The target is a PqqD family protein from a Verrucomicrobiota bacterium.

Target sequence: MTMDSIVVAGNDQVTTDLDGETIGLQMANGIYFNLNPVGTSVWKLIQEPRKVRRIYEELINEYTVQPEVCERDLLALLQQLAEAQLVIVES

Starting minibinder sequence: QNSLFFQLYRVDSPESFKGFVESILEHLKRRREEAEEKGEEEDDEKFKKKLKRYFKALKPLGLAWFKKMGLNTEEAKEIVEKEFEKVLQ

The two are predicted to dock like this:
């Protein structure tokens, strides 16, 4: 997973929005997930294929966060979602 | 340092569903504590109302999963609602 990777949300998730957060279930493997407001912003951006660098740029523009922390945590989030089959890495 | 992004929880049994419901409670308690540190009050009635909204959103997800696992509607409902009731007490 790198800043030049292209990512998109996987199939077979059922999600709901609540208080700016996302609660979801991957119906194929039984993984429940809860995304906080920043993670929800990421999740909404990847409903269409999107380069990680573009996601990062949106987060830096929208939230007050240190660039190095944002990059590290974004890559960690996307890697964990990919390992849980919630995200597809297309490149 | 706090994660900016998420909790991820695998549910494959009634017991692991209990753990997930408890993790939602702990998440909301933590957010309440953070708000109080900023001087933002959330009384018990308001907190309980928020918790009920979360469980209402979780109910169809829990029902769908347990029914996929082979439980009938009544069995799935009993498990999901029992765990919510324990937390709301």
């Amino acid at each position: 997973m790198t800043m030049d990777s292209i990512v998109v949300a996987g199939n077979d998730q059922v999600t709901t929005d609540l208080d700016g957060e996302t609660i979801g279930l991957q119906m194929a493997n039984g993984i429940y997930f809860n995304l906080n407001p920043v993670g929800t912003s990421v999740w909404k951006l990847i409903q269409e294929p999107r380069k990680v660098r573009r996601i990062y740029e949106e987060l830096i523009n929208e939230y007050t966060v240190q660039p190095e922390v944002c990059e590290r945590d974004l890559l960690a989030l996307l890697q964990q979602l990919a390992e849980a089959q919630l995200v597809i890495v297309e490149s | 340092q706090n994660s900016l992004f998420f909790q991820l929880y695998r549910v494959d049994s009634p017991e692991s569903f209990k753990g997930f419901v408890e993790s939602i409670l702990e998440h909301l308690k933590r957010r309440r504590e953070e708000a109080e540190e900023k001087g933002e009050e959330e009384d018990d009635e308001k907190f309980k109302k928020k918790l009920k909204r979360y469980f209402k959103a979780l109910k169809p997800l829990g029902l769908a999963w347990f029914k996929k696992m082979g439980l009938n509607t009544e069995e799935a409902k009993e498990i999901v609602e029992k765990e919510f009731e324990k937390v709301l007490q």

All structures and binding effects described here are computed predictions, not experimental measurements.

The first design makes the replacement A57→N in helix 2 of the binder, where the alanine grazes target T16 and L18. The change is predicted to be tolerated, with no clear gain or loss. Asparagine brushes the same residues, while binder W65 loses contact with target N29. The added amide seems to find no useful partner, and the starting sequence remains the reference.

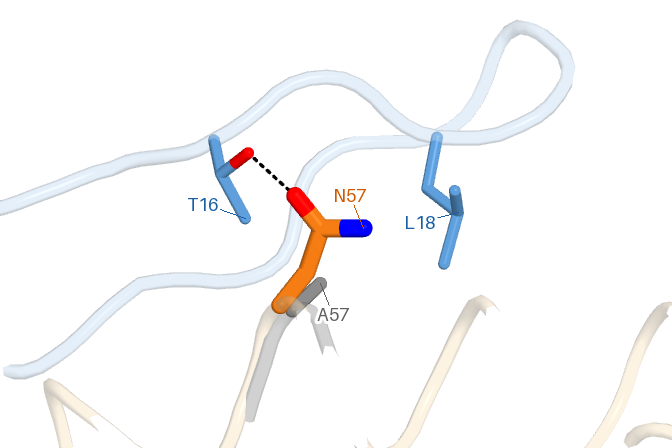
A57→N beside target T16 and L18, with the old side chain in gray, the new one in orange and target residues in blue. Throughout, dashed lines are the polar contacts of just the one model drawn; the text goes by what most predictions agree on, which may be fewer bonds.

F6→V falls in the binder's N-terminal loop, where the phenylalanine rests against target L35, L77 and Q80. This design is expected to be a stronger binder. Valine keeps those partners, and the neighboring loop backbone rearranges its hydrogen bonds to target N36. A compact, branched side chain may cover this largely hydrophobic patch while letting the loop settle more easily. V6 enters the reference.

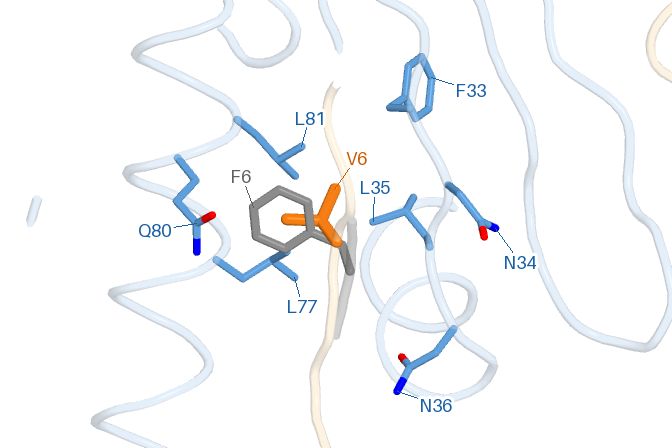
F6→V among target F33, L35, N36, L77, Q80 and L81.

In helix 1, F20→Q replaces a ring that lies against target Y32. The design comes out behind in the prediction. The glutamine cannot be placed reliably, so its contacts are unknown, but giving up aromatic packing for a polar amide is a plausible cost. The reference keeps F20.

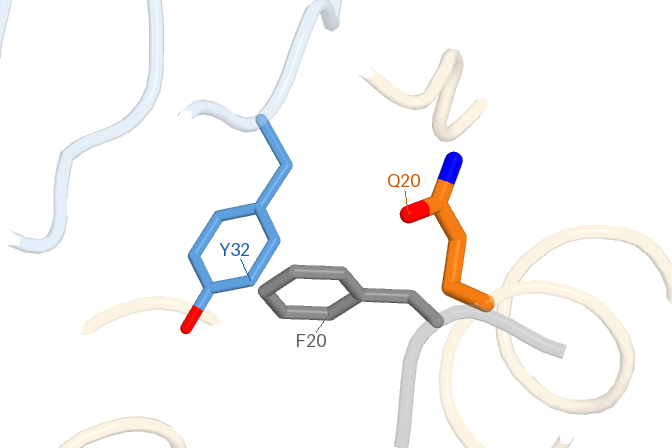
F20→Q near target Y32.

The next design combines L4→R/Q7→I. Loop residue L4 contacts target V38, D73, L74 and L77, and Q7, in the binder's strand, pairs through its backbone with target N34. Together the replacements are predicted to be advantageous. R4 makes a backbone hydrogen bond to target N36, although its charge sits near that of target R72, and I7 preserves the strand pairing. Binder F5 now covers target V38, D73 and L77, much of the surface that leucine vacates. Isoleucine's preference for strands may help, but neither replacement is tested alone. Both are carried forward.

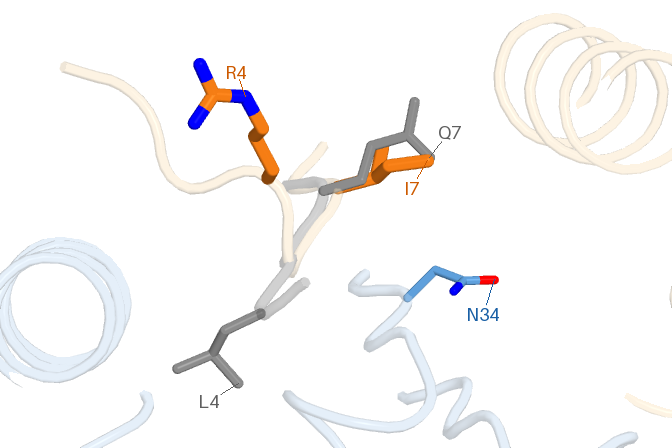
L4→R/Q7→I with target N34, the old binder overlaid on the new pose.

F17→R alters a helix 1 residue that only skims target Y32. The resulting design is predicted to bind worse. Arginine finds no lasting partner on the target, and binder F20 loses its packing against target Y32, although binder V11 gains contact with target G30. F17 may support the nonpolar cluster around that tyrosine in a way a charged side chain cannot. The replacement is dropped.

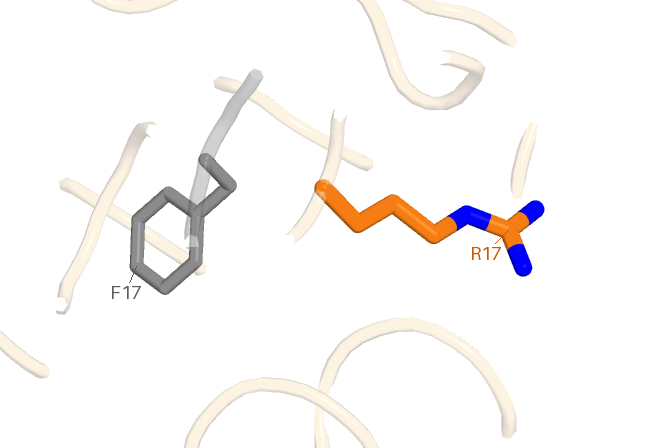
F17→R with the old binder overlaid on the new pose and no target residue near enough to draw.

S3→I/L8→I/V11→A/I24→V spans the loops, the strand and helix 1. In the reference, S3 lightly touches target Q80, L8 meets target F33 and A84, and I24 leans on target N34. V11 contacts target Y32 and shares a backbone hydrogen bond with target G30. The combination is superior by the score and becomes the reference.

I3 now lies against target V38, C70 and D73, and binder R4 gains contact with target D73 and A76. I8 retains target A84, A11 keeps its earlier contacts while nestling against target G30, and V24 stays on target N34. Binder N2 takes over backbone bonding to target N36 from R4 and F5. The new nonpolar contact at position 3 is an appealing explanation, though its share cannot be separated from the rest.

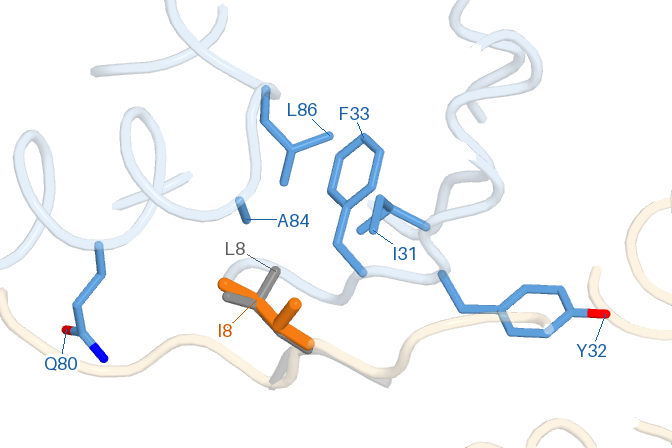
L8→I amid target I31, Y32, F33, Q80, A84 and L86.

V24→H/K50→H/L61→W/A64→I involves helices 1 and 2. V24 contacts target N34, and L61 sits against target V14, I23, G24 and L25. K50 and A64 just reach target D19 and M27, respectively. This design is expected to be a much weaker binder. None of the new side chains has a dependable modelled position, so contacts cannot identify the cause. Tryptophan may be too large for the site leucine fills, or histidine may fit poorly at position 24. The reference is unchanged.

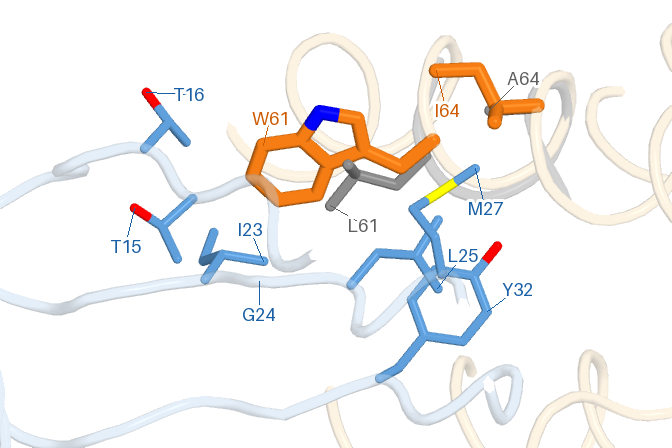
L61→W/A64→I near target T16, I23, G24, L25, M27 and Y32.

Y9→T/R10→F/G62→Q changes the strand and helix 2. Y9 both packs against target Y32 and pairs with its backbone, R10 lies along target I31, and G62 grazes target Y32. The design comes out far behind in the prediction and is set aside. The binder shifts on the target: T9 loses the pairing and merely brushes target G30, while F10 bonds to that glycine's backbone and contacts target L25, G30 and Y32. Q62 has no persistent partner, and binder R4 loses a salt bridge to target D73. Disturbed strand pairing is a likely cause, though which replacement triggers it is unresolved.

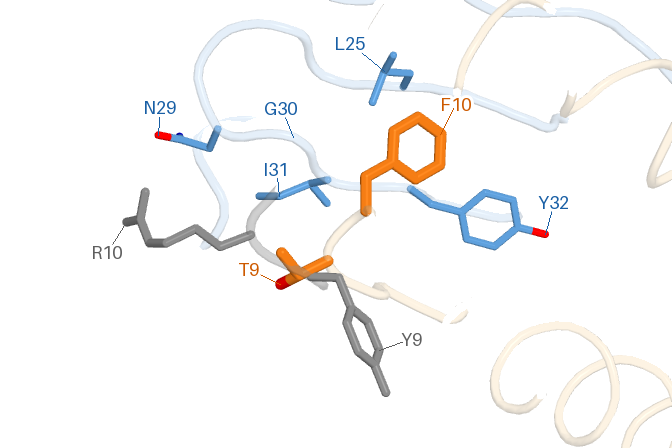
Y9→T/R10→F with target L25, N29, G30, I31 and Y32, the old binder overlaid on the new pose.

In R10→I/L58→F, the original strand arginine contacts target I31 and the helix 2 leucine contacts target I23. The pair is predicted to be severely damaging. I10 only skims target N29, G30 and I31. F58 reaches target I23 and Y32, but binder F20 loses target I23 and F33, and gains near target L18 and E21 do not make up the difference. The new ring may crowd F20, or isoleucine may lack the reach needed at position 10. Neither is kept.

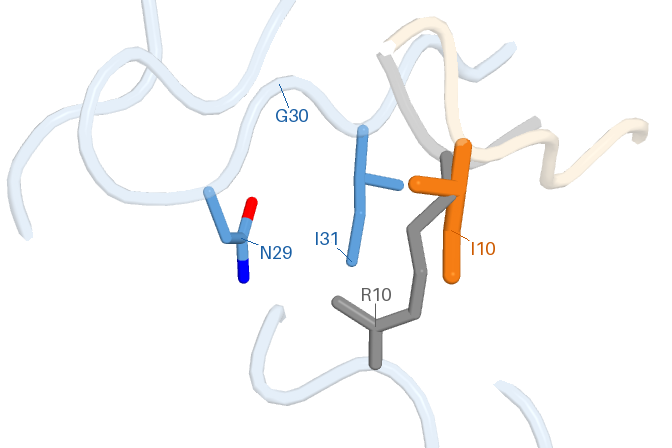
R10→I next to target N29, G30 and I31.

H27→A shortens a helix 1 side chain that rests on target E21 and hydrogen bonds to it. By the score, this design is far inferior. Alanine makes no consistent target contact, and binder R31 also stops packing against target E21. Farther away, binder R4 loses its salt bridge to target D73 and binder V6 loses target Q80. The histidine appears to be a polar anchor that helps hold the wider interface in place. It stays in the reference.

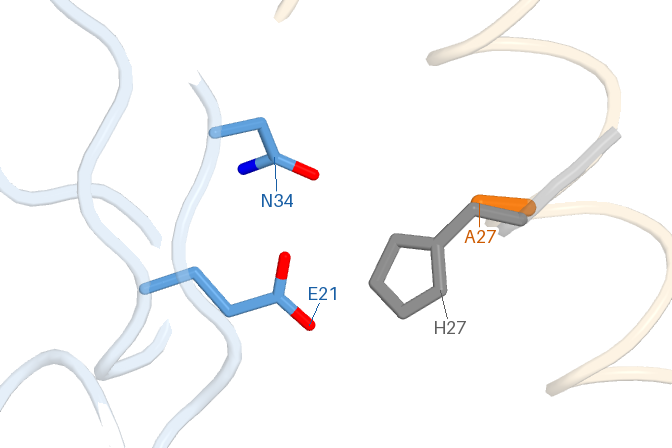
H27→A beside target E21 and N34.

F5→E/K50→L/A64→L pairs a loop replacement with changes along helix 2. F5 by now contacts only target N36, while K50 and A64 make glancing contact with target D19 and M27. The design is predicted to bind far better. L50 packs against target D19 and L64 against target M27, and binder W65 gains target L25. E5 scarcely reaches target N36, while binder R4 adds a backbone hydrogen bond to target Q80.

Leucine is a natural match for methionine's flexible nonpolar side chain, and glutamate may suit a loop position that no longer buries much surface. The individual contributions are unknown, and the whole set passes into the reference.

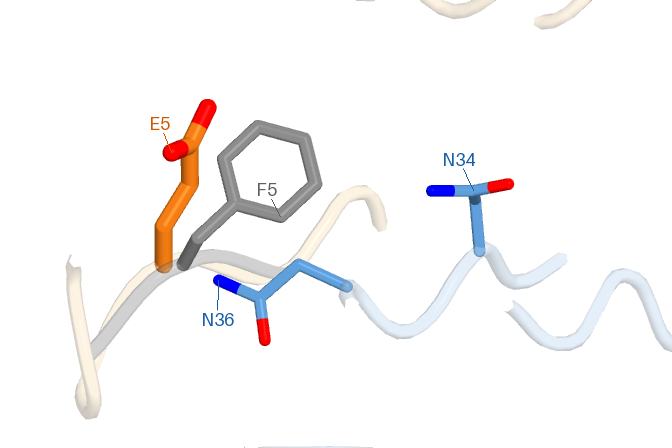
F5→E near target N34 and N36.

Y9→I revisits the strand residue that lies against target Y32 and bonds to its backbone. The prediction puts this design about level with the reference. I9 keeps the backbone bond but gives up the packing. Binder I8 gains target Q80, while binder F20 and L61 lose target I23. Strand pairing seems to matter more here than the aromatic ring, but with no clear gain Y9 is retained.

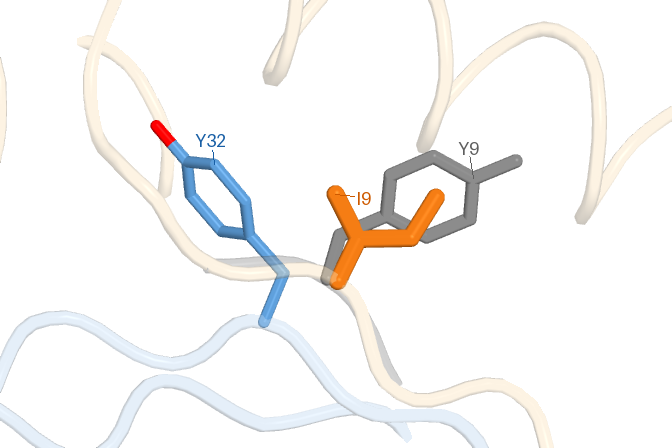
Y9→I alongside target Y32.

F17→R is now applied to the current reference, in which the phenylalanine packs against target Y32. A much weaker binder is expected. Arginine still contacts that tyrosine, but binder Y9 no longer packs against it. Binder W65 trades target L25 for N29, and binder Q1 loses target Y63. In both backgrounds, then, arginine costs a neighboring ring its packing with target Y32, which suggests that the charge unsettles this aromatic cluster. F17 remains.

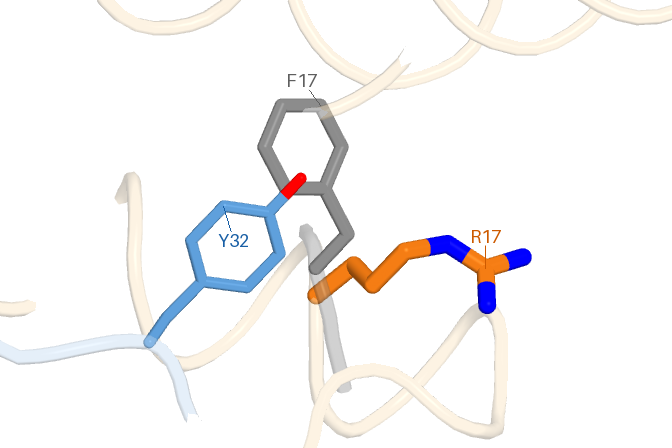
F17→R beside target Y32.

E5→D/Y54→H/A57→D alters the loop and helix 2. E5 brushes target N36, Y54 covers target L18 and I23, and A57 fits against target T16 and L18. The combination is predicted to be highly damaging and is not adopted. D5 stays peripheral, H54 keeps target L18 but loses I23, and D57 hydrogen bonds to target T16 while losing L18. Binder H27 also stops packing against target E21. Thinner hydrophobic cover and a new negative charge near the acidic target D19 and E21 could both contribute.

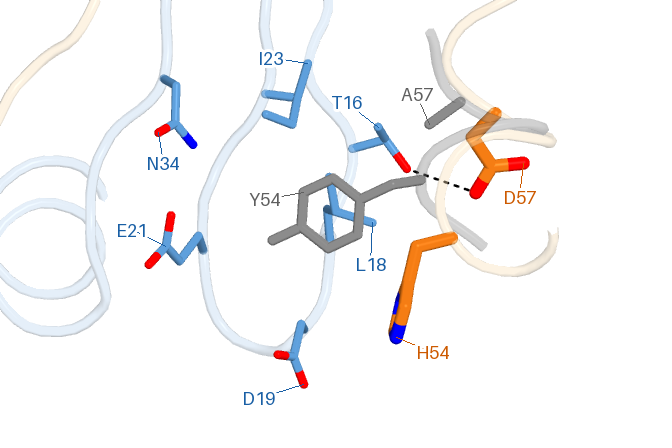
Y54→H/A57→D among target T16, L18, D19, E21, I23 and N34.

P14→A replaces a helix 1 proline that has no regular contact with the target. The design is inferior by the score. Alanine likewise makes no lasting contact, and binder Y9 loses its packing with target Y32. Direct contacts do not explain the result, although proline may help set the angle between strand and helix. The reference keeps P14.

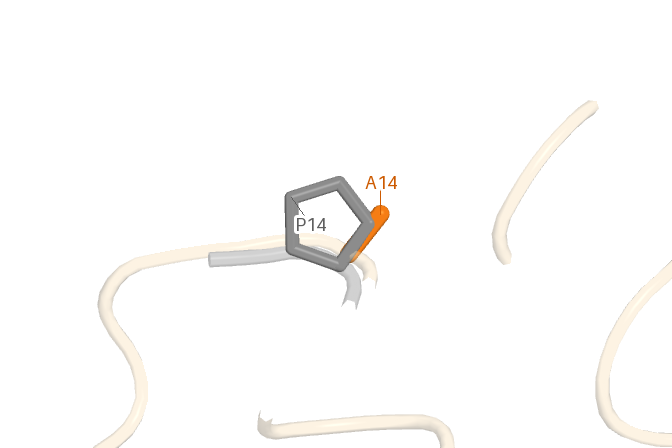
P14→A, with no target residue close enough to be drawn.

L64→F enlarges the helix 2 side chain that rests on target M27. This design is predicted to bind worse. Phenylalanine reaches target L25 as well as M27, but binder A57 loses target T16 and L18, and binder L61 loses target I23. The ring may gain its local contact by levering the rest of the helix away. L64 is retained.

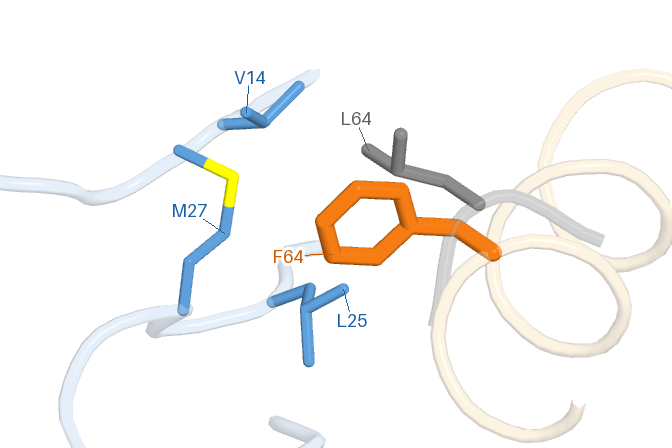
L64→F near target V14, L25 and M27.

The best design overall is the reference established by F5→E/K50→L/A64→L. Relative to the start it carries S3→I/L4→R/F5→E/F6→V/Q7→I/L8→I/V11→A/I24→V/K50→L/A64→L. It is predicted to bind far better than the starting sequence, and its interface is modelled with confidence.

Final sequence: QNIREVIIYRADSPESFKGFVESVLEHLKRRREEAEEKGEEEDDEKFKKLLKRYFKALKPLGLLWFKKMGLNTEEAKEIVEKEFEKVLQ

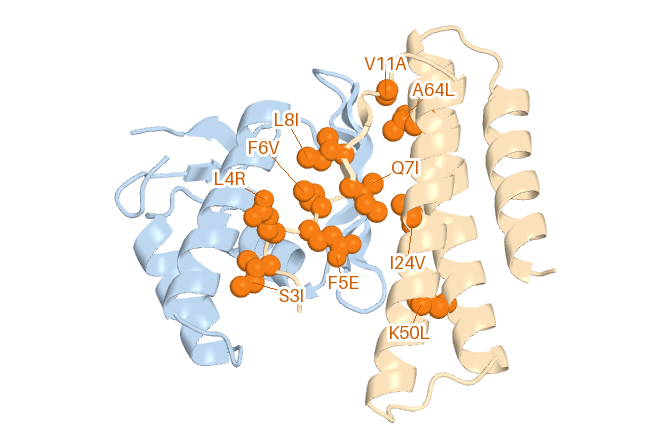
The whole final complex, with the target in pale blue, the binder in pale orange and side chains that differ from the start as orange spheres.

The predictions favor a binder that pairs a strand with the target and packs moderately sized nonpolar side chains around it. Binder positions 7, 9 and 11 supply backbone hydrogen bonds to target N34, Y32 and G30, and position 9 accepts tyrosine or isoleucine. In the preceding loop, valine is preferred to phenylalanine at position 6, against target L35, L77 and Q80. Binder I3 on target V38 and C70, and binder R4 in a salt bridge with target D73, are supported only as parts of combinations.

On helix 1, the predictions favor aromatic F17 and F20 around target Y32, proline at position 14, and a hydrogen-bonding H27 at target E21, with binder R31 pairing with the nearby acidic residues. On helix 2, the favored design lays Y54, A57, L58 and L61 across target T16, L18 and I23, with leucines at positions 50 and 64 meeting target D19 and M27.

The single replacements to avoid are arginine at binder position 17, glutamine at 20, alanine at 14 or 27, and phenylalanine at 64. Extra bulk at 58, 61 or 62, loss of R10, and histidine at 54 with aspartate at 57 are also suspect, though each is seen only in combination. A larger side chain is not favored when its added contact comes at the expense of its neighbors' packing.